The target is bacterial D-aminoacyl-tRNA deacylase.

Target sequence: MKALLQRVSKASVSVEEKTVGQIGPGLVILIGSESEDTEEDSQYLADKIIGLRIFSDPEGKFNLSVQDISGEILVVSQFTLLANTRKGRRPSFTSAASPELAESLIEKFIESVRTNGLKVETGQFQQHMLVEIHNDGPVTIPLDSKDRHSPRKHSASK

Starting minibinder sequence: GEDEEDDLLFALALFLMAEAEERPNGVIVIEIDDGEDPDLTVDFDGEEFTQEELIAKAREYFRRNQ

Predicted starting complex, target first:
Amino acid sequence: MKALLQRVSKASVSVEEKTVGQIGPGLVILIGSESEDTEEDSQYLADKIIGLRIFSDPEGKFNLSVQDISGEILVVSQFTLLANTRKGRRPSFTSAASPELAESLIEKFIESVRTNGLKVETGQFQQHMLVEIHNDGPVTIPLDSKDRHSPRKHSASK
Amino acid sequence: GEDEEDDLLFALALFLMAEAEERPNGVIVIEIDDGEDPDLTVDFDGEEFTQEELIAKAREYFRRNQ
Repeated sequence: MKALLQRVSKASVSVEEKTVGQIGPGLVILIGSESEDTEEDSQYLADKIIGLRIFSDPEGKFNLSVQDISGEILVVSQFTLLANTRKGRRPSFTSAASPELAESLIEKFIESVRTNGLKVETGQFQQHMLVEIHNDGPVTIPLDSKDRHSPRKHSASK
Repeated sequence: GEDEEDDLLFALALFLMAEAEERPNGVIVIEIDDGEDPDLTVDFDGEEFTQEELIAKAREYFRRNQ
């Protein structure tokens, strides 16, 4: 399961020129599910994201999580983004989860974040979306749930 | 690795990291078609990037930061 985190001062998602999700200070999360993903991948990313210390304390140090600031989260599901990278060939979706699996695992991810007391707004699955991001930083963090198995990277924190 | 360059989500990540270094508080608009013919465009502070341009910039950034 792959995610892209963007720290924001505010963000929104629109479908057919109508805002369907909107947040203040927090994170935009673009998330994609792969065919081999399980609920463990969803839980890993949820736990990792809510605990990342990427928000500044009063001294300007990255000591605060999105949870510490009572930040808001905008989740945009992007399962088809995993399939559109095949060079010079017909598009292949062999690595992307089925729509049913992807929706189920992303709902698990959202539930896990909400259980920690965070507001979560969402886009609409399989829609044409316009995502507006007011960048706060820059802080852009790519995550891969497969990294939980990596022997060279036992800790992501500094 | 290099296999990650073929992933559009990862290519978007690298693109945003590269462009955000120049525009730390910029406004980013991502237009996503998550249907049968998936497509992506990015507008960064009024400069529009096609999917192909985004991928090209992401690859350049990846090569510089290996």

All structures and binding outcomes described here are computational predictions, and none has been measured experimentally.

## Mutant 1

Changing binder glutamate 21 to methionine, proline 24 to leucine and glycine 26 to tyrosine is predicted to destabilize the complex relative to the starting design, which remains the baseline. Position 21, in the second helix, has no persistent target contact in either form. In the following loop, Leu24 lacks the backbone hydrogen bond from Pro24 to target Asn135. Tyr26 rests against Asn135, while binder Ile28 loses contact with it. The loop may fit less well, although the mutations cannot be judged separately.

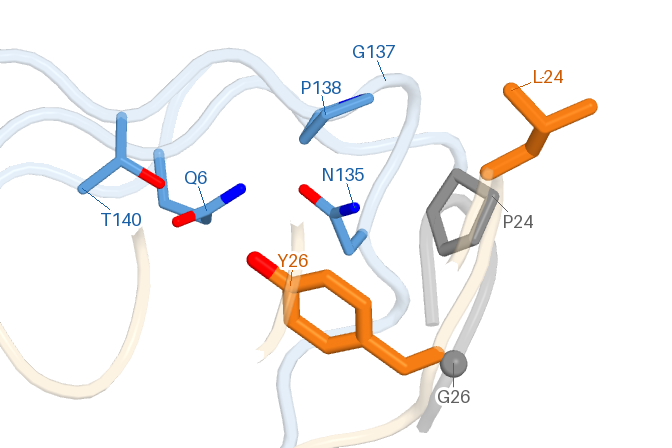
Glycine 26 to tyrosine and proline 24 to leucine, with old side chains in gray, new ones in orange, and target residues including Asn135, Gly137 and Pro138 in blue. In every panel, a dashed line is a polar contact in that particular model; the text goes by what most predictions agree on, which may be fewer bonds.

## Mutant 2

With methionine 17 changed to proline, the design is expected to be a weaker binder. Met17, in the second helix, lies against target Thr140 and Pro142. Pro17 touches Pro138 and Thr140 instead, and binder Pro24 loses its backbone hydrogen bond with target Gly137. Proline has a short reach and no amide hydrogen, so lost packing and a disturbed helix are both plausible causes.

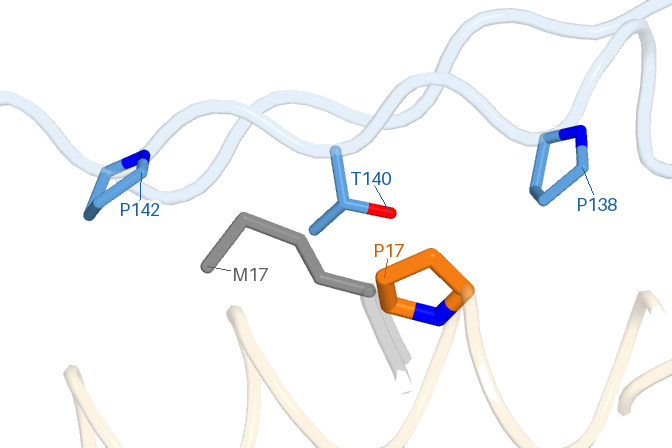
Methionine 17 to proline, beside target Pro138, Thr140 and Pro142.

## Mutant 3

Together, valine 29 to threonine, isoleucine 30 to leucine and glutamate 31 to aspartate are predicted to stabilize the complex. All lie in the binder's first strand, which pairs with a target strand. Binder Leu30 keeps the backbone pairing with target Val131 and adds nonpolar contacts with target Leu30 and Ile133. Asp31 retains the hydrogen bond to target His128 and also touches Leu130, which position 29 contacts before and after. Elsewhere, binder Asp34 gains a hydrogen bond to the backbone of target Phe79, and binder Pro38 settles against that residue.

A better hydrophobic fit at position 30 is a reasonable explanation, but its contribution is not isolated. All three mutations enter the baseline.

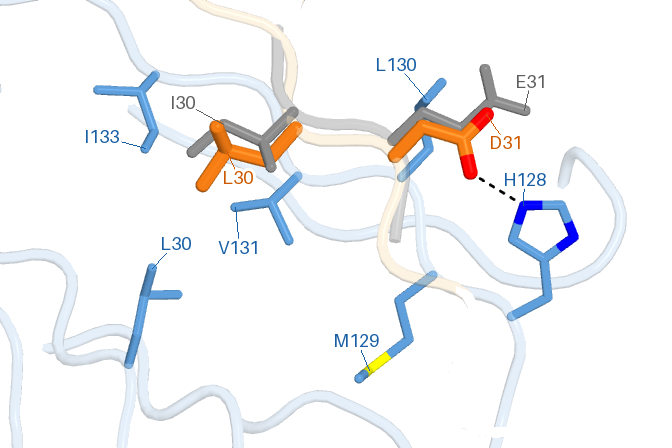
Isoleucine 30 to leucine and glutamate 31 to aspartate, with target Leu30, His128, Leu130, Val131 and Ile133.

## Mutant 4

Mutating isoleucine 32 to leucine leaves the predicted stability essentially unchanged. Either residue pairs the binder's first strand with the backbone of target Met129. Leucine trades contact with target Thr80 for a backbone hydrogen bond to Gln78, while binder Asp34 loses its bond to target Phe79. The gains and losses appear to balance for these equally sized side chains, and the baseline keeps Ile32.

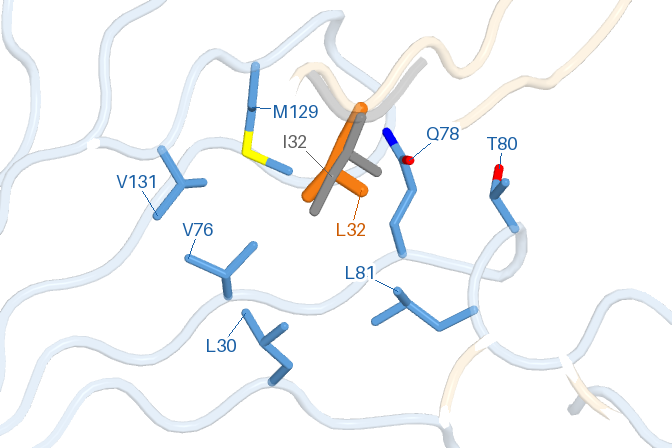
Isoleucine 32 to leucine, among target Val76, Gln78, Thr80 and Met129.

## Mutant 5

Mutating isoleucine 32 to valine is expected to give a weaker binder. Val32 preserves the backbone pairing and touches target Gln78 and Met129 in place of Thr80. Farther away, binder Asp6 and Leu8 lose backbone hydrogen bonds with target Thr85 and Ala83, respectively. Since leucine is tolerated, side-chain volume may matter more here than branching.

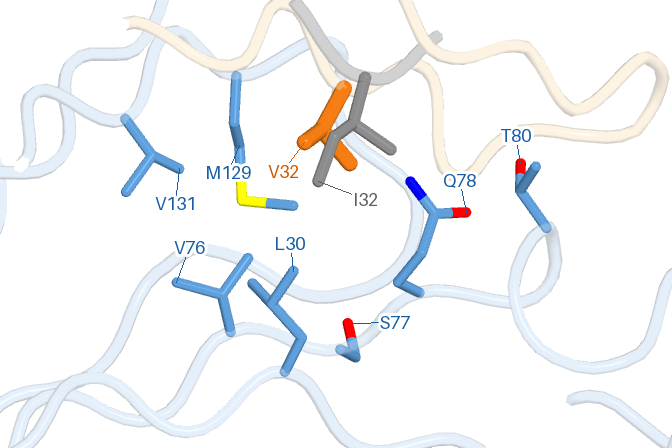
Isoleucine 32 to valine, near target Gln78, Thr80, Met129 and Val131.

## Mutant 6

The combination of glutamate 5 to alanine, leucine 30 to histidine and leucine 40 to isoleucine is predicted to destabilize the complex. Binder His30 keeps leucine's contacts and adds a hydrogen bond to target Gln6, but places a polar ring against nonpolar target Leu30 and Ile133. In the second strand, Ile40 loses the packing of Leu40 against target Leu81, and binder Leu8 and Leu9 also lose interactions with that residue. Position 5, in the first helix, only grazes target Thr85 either way. Both the added polarity and the looser hold on Leu81 could contribute.

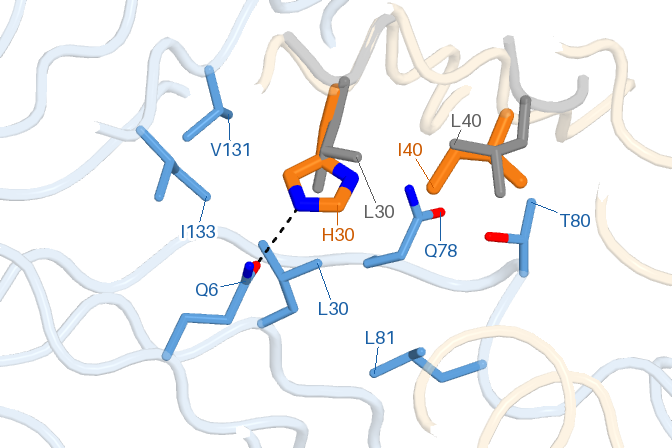
Leucine 30 to histidine and leucine 40 to isoleucine, with target Gln6, Leu30, Leu81 and Ile133.

## Mutant 7

Changing asparagine 25 to aspartate yields what is expected to be a weaker binder. Asn25, in the loop before the first strand, lightly brushes target Asn135, Asp136 and Gly137, whereas Asp25 makes no lasting contact. The distant salt bridge between binder Asp7 and target Lys2 also disappears. Repulsion between the new carboxylate and target Asp136 is one possible cause.

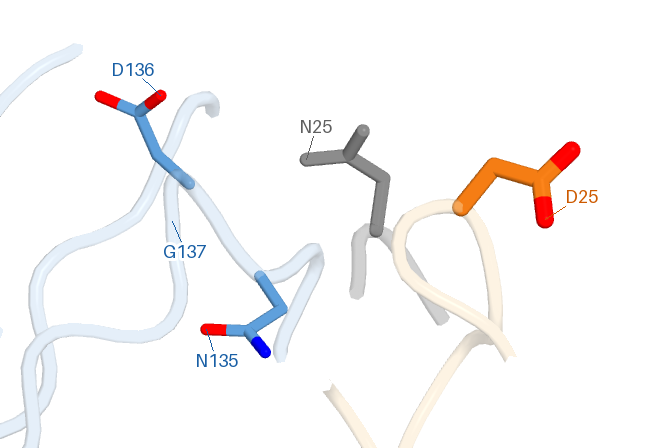
Asparagine 25 to aspartate, next to target Asn135, Asp136 and Gly137.

## Mutant 8

When glutamate 2 to phenylalanine, leucine 30 to histidine and aspartate 34 to serine are combined, the complex is predicted to be destabilized. Binder position 2 has no regular target contact before or after. His30 hydrogen bonds to target Gln78 but gives up the packing against target Leu30 and Ile133. In the loop after the first strand, Ser34 touches only target Gln126, without the hydrogen bonds that Asp34 makes to Phe79, Thr80 and Gln127. This mutant alone cannot show which loss matters.

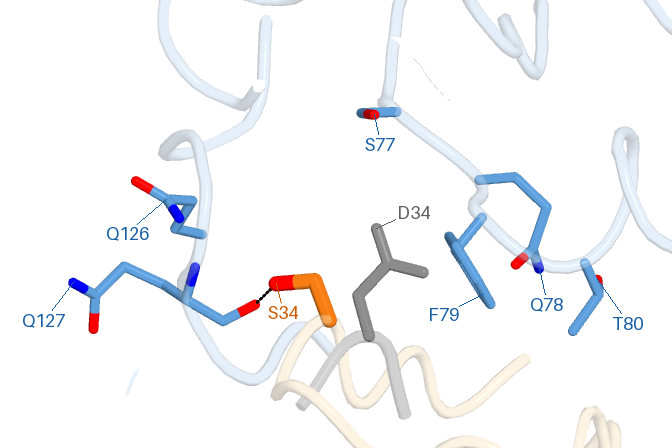
Aspartate 34 to serine, with target Gln78, Phe79, Thr80, Gln126 and Gln127.

## Mutant 9

Changing binder leucine 30 to arginine is predicted to destabilize the complex severely. The mutant cannot be placed reliably on the target, so its contacts are unknown. Leucine sits against target Leu30 and Ile133, a nonpolar patch that probably cannot accommodate a long, charged side chain. A preference for nonpolar residues would also fit both histidine-containing mutants.

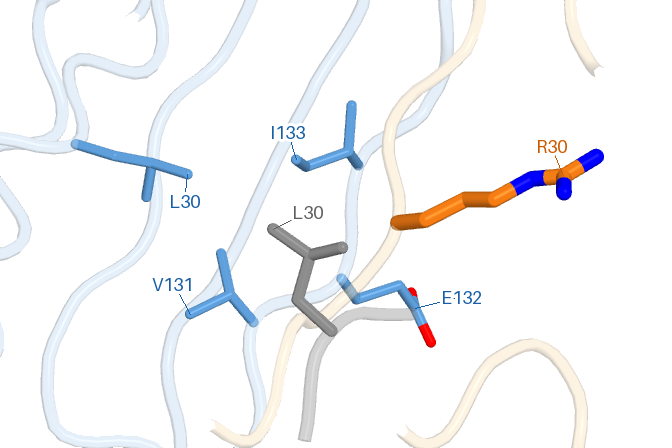
Leucine 30 to arginine, overlaid on the baseline pose, with target Leu30, Val131, Glu132 and Ile133.

## Mutant 10

The alanine 13 to methionine mutant is expected to be a weaker binder. Ala13, in the second helix, touches target Pro142, and Met13 additionally reaches Leu4 and Thr140. However, binder Leu12 and Ile28 lose their respective contacts with target Leu81 and Ile133, and binder Asp6 loses a salt bridge with target Arg86. The larger side chain may act as a wedge, gaining local contact at the expense of the wider fit.

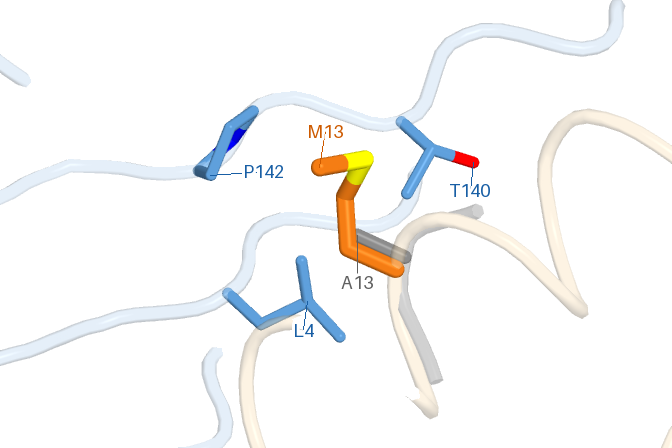
Alanine 13 to methionine, facing target Leu4, Thr140 and Pro142.

## Mutant 11

On its own, aspartate 34 to serine is expected to produce a stronger binder. Ser34 maintains contact with target Gln78, Phe79 and Gln126. Its hydrogen bonds go to Gln78 and the backbones of Gln126 and Gln127, whereas those of aspartate go to Phe79, Thr80 and Gln127. Binder Asp7, Leu9 and Phe10 also gain contacts with target Leu82, Leu30 and Pro142, respectively.

A small, neutral hydroxyl may suit this polar site because it is less costly to remove from water than a carboxylate. The result suggests that mutant 8 suffers from its other mutations, most plausibly His30. Ser34 is carried into the baseline.

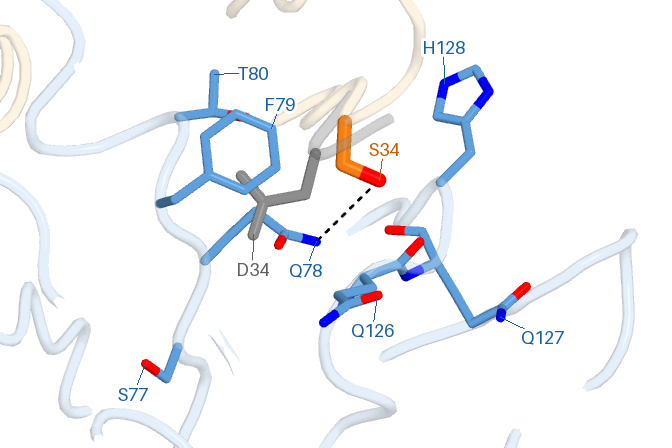
Aspartate 34 to serine, surrounded by target Gln78, Phe79, Gln126, Gln127 and His128.

## Mutant 12

With valine 27 changed to isoleucine, the design is expected to bind about as well as the baseline. This first-strand residue keeps its contact with target His134 and extends to Glu132. An extra methyl group against a charged neighbor apparently offers little, and Val27 is retained.

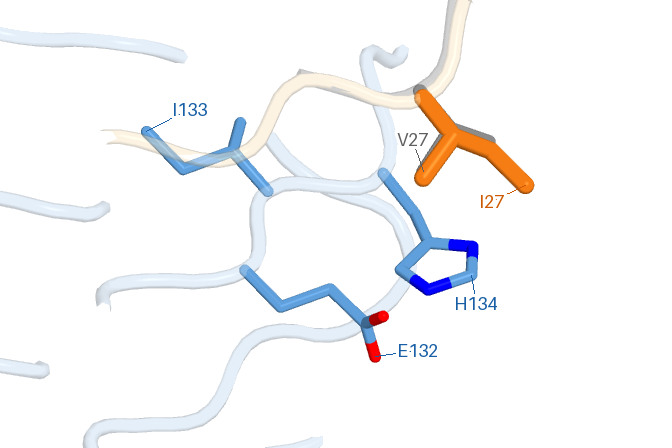
Valine 27 to isoleucine, alongside target Glu132, Ile133 and His134.

## Mutant 13

Mutating phenylalanine 10 to tyrosine, methionine 17 to glutamine and arginine 23 to tyrosine is predicted to destabilize the complex greatly. In the second helix, Tyr10 still meets target Pro142, while Gln17 loses that contact and forms a hydrogen bond to the backbone of target Thr140. Loop residue Tyr23 just reaches target Asn135, where arginine has no consistent partner. Binder Leu9 loses its contact with target Leu30 and its backbone bond with Leu81. Added polarity on the helix's hydrophobic face may be responsible, though no single mutation can be blamed.

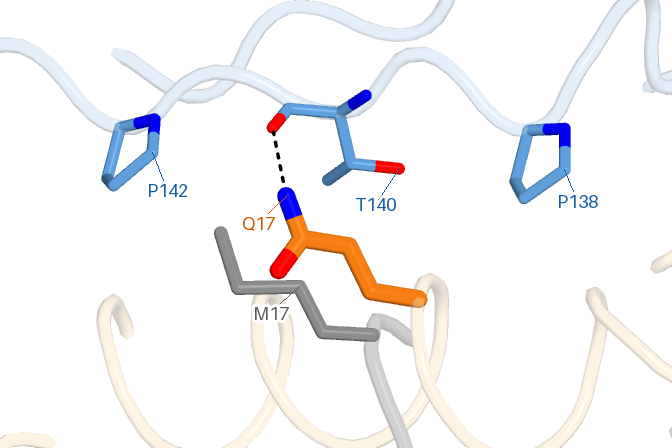
Methionine 17 to glutamine, beside target Pro138, Thr140 and Pro142.

## Mutant 14

A design combining leucine 9 to phenylalanine, phenylalanine 10 to tyrosine and valine 27 to isoleucine is expected to be a much weaker binder. Leu9, early in the second helix, nestles among target Lys2, Ala3, Leu4, Leu30 and Leu81. Phe9 reaches target Pro142 but loses Leu30 and the backbone bond with Leu81, and the binder shifts on the target. Tyr10 still touches target Pro142, and Ile27 again adds Glu132. Because Ile27 alone is neutral, the helix mutations are the likelier cause.

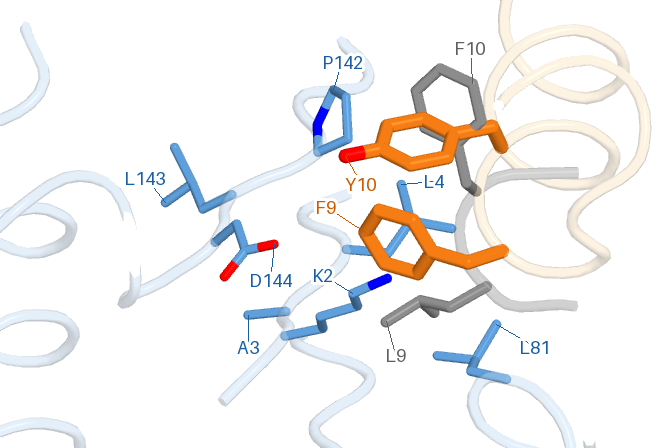
Leucine 9 to phenylalanine and phenylalanine 10 to tyrosine, with target Lys2, Leu4, Leu81 and Pro142.

## Mutant 15

By itself, leucine 9 to phenylalanine is predicted to destabilize the complex sharply. Phe9 again exchanges target Leu30 for Pro142 and lacks the backbone bond with Leu81. Binder Asp7, Phe10 and Ala13 lose their respective contacts with target Leu82, Pro142 and Leu4. The rigid ring probably cannot seat where the smaller, branched leucine does. This mutation could account for mutant 14, leaving the effect of Tyr10 unresolved.

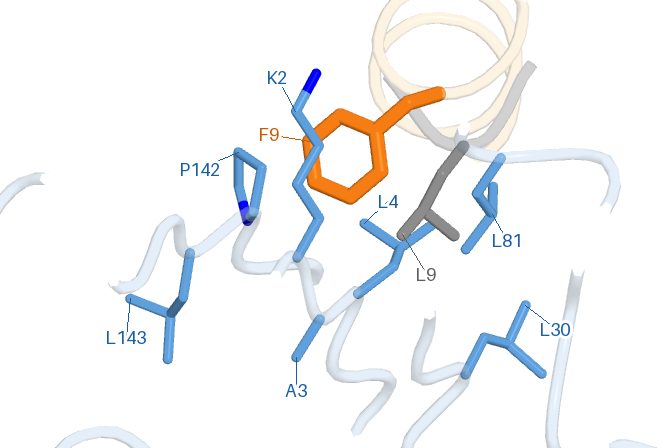
Leucine 9 to phenylalanine, among target Lys2, Ala3, Leu4, Leu30, Leu81 and Pro142.

## Mutant 16

The aspartate 6 to asparagine mutant is expected to be a far weaker binder. Asp6, in the first helix, only skims target Ala83 and Asn84, and Asn6 adds a marginal contact with Thr85. Binder Asp7, Leu8 and Leu9 lose packing against target Leu82, Thr80 and Leu30, respectively. The residue's own contacts do not explain so large an effect. Its charge may matter, since Asp6 forms a salt bridge with target Arg86 in the previous baseline.

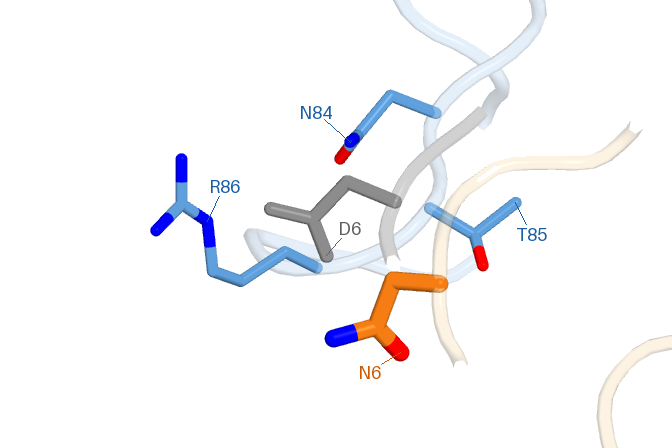
Aspartate 6 to asparagine, near target Asn84, Thr85 and Arg86.

## Final design

The best design is mutant 11, which carries valine 29 to threonine, isoleucine 30 to leucine, glutamate 31 to aspartate and aspartate 34 to serine. It is expected to be a much stronger binder than the starting design, and its interface is predicted with confidence.

Final sequence: GEDEEDDLLFALALFLMAEAEERPNGVITLDIDSGEDPDLTVDFDGEEFTQEELIAKAREYFRRNQ

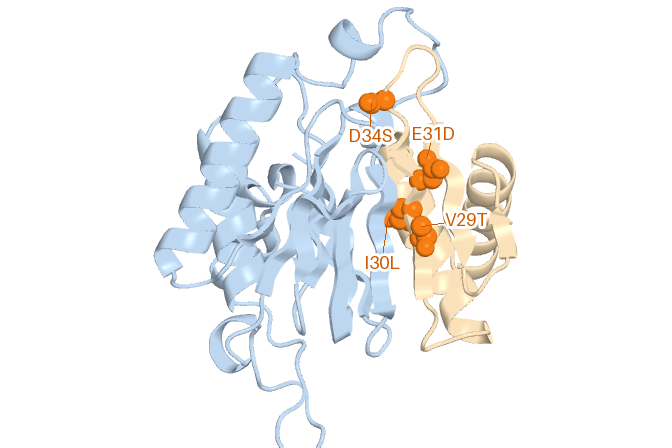
The final complex, with the target in pale blue, the binder in pale orange and side chains that differ from the start as orange spheres.

## What the predictions favor

The predictions favor a binder that combines a hydrophobic helix face with an extension of the target's sheet. On the helix, they prefer leucine at position 9, reaching target Leu4, Leu30 and Leu81, a small alanine at 13, and methionine at 17 against target Thr140 and Pro142.

Along the strand, binder positions 26, 28, 30 and 32 pair with the backbones of target Asn135, Ile133, Val131 and Met129. The favored side chains are leucine at 30, accompanied by Thr29 and Asp31, and isoleucine or leucine at 32. Just beyond, serine at 34 supplies neutral hydrogen bonding to target Gln78, Gln126 and Gln127. Aspartate is preferred at binder position 6, and asparagine at 25.

The single changes most strongly disfavored in the models are phenylalanine at 9, arginine at 30 and asparagine at 6. Added bulk at 13, proline at 17, negative charge at 25 and the smaller valine at 32 are also predicted to weaken binding. A new local contact tends not to help when established packing or backbone hydrogen bonds are lost in exchange.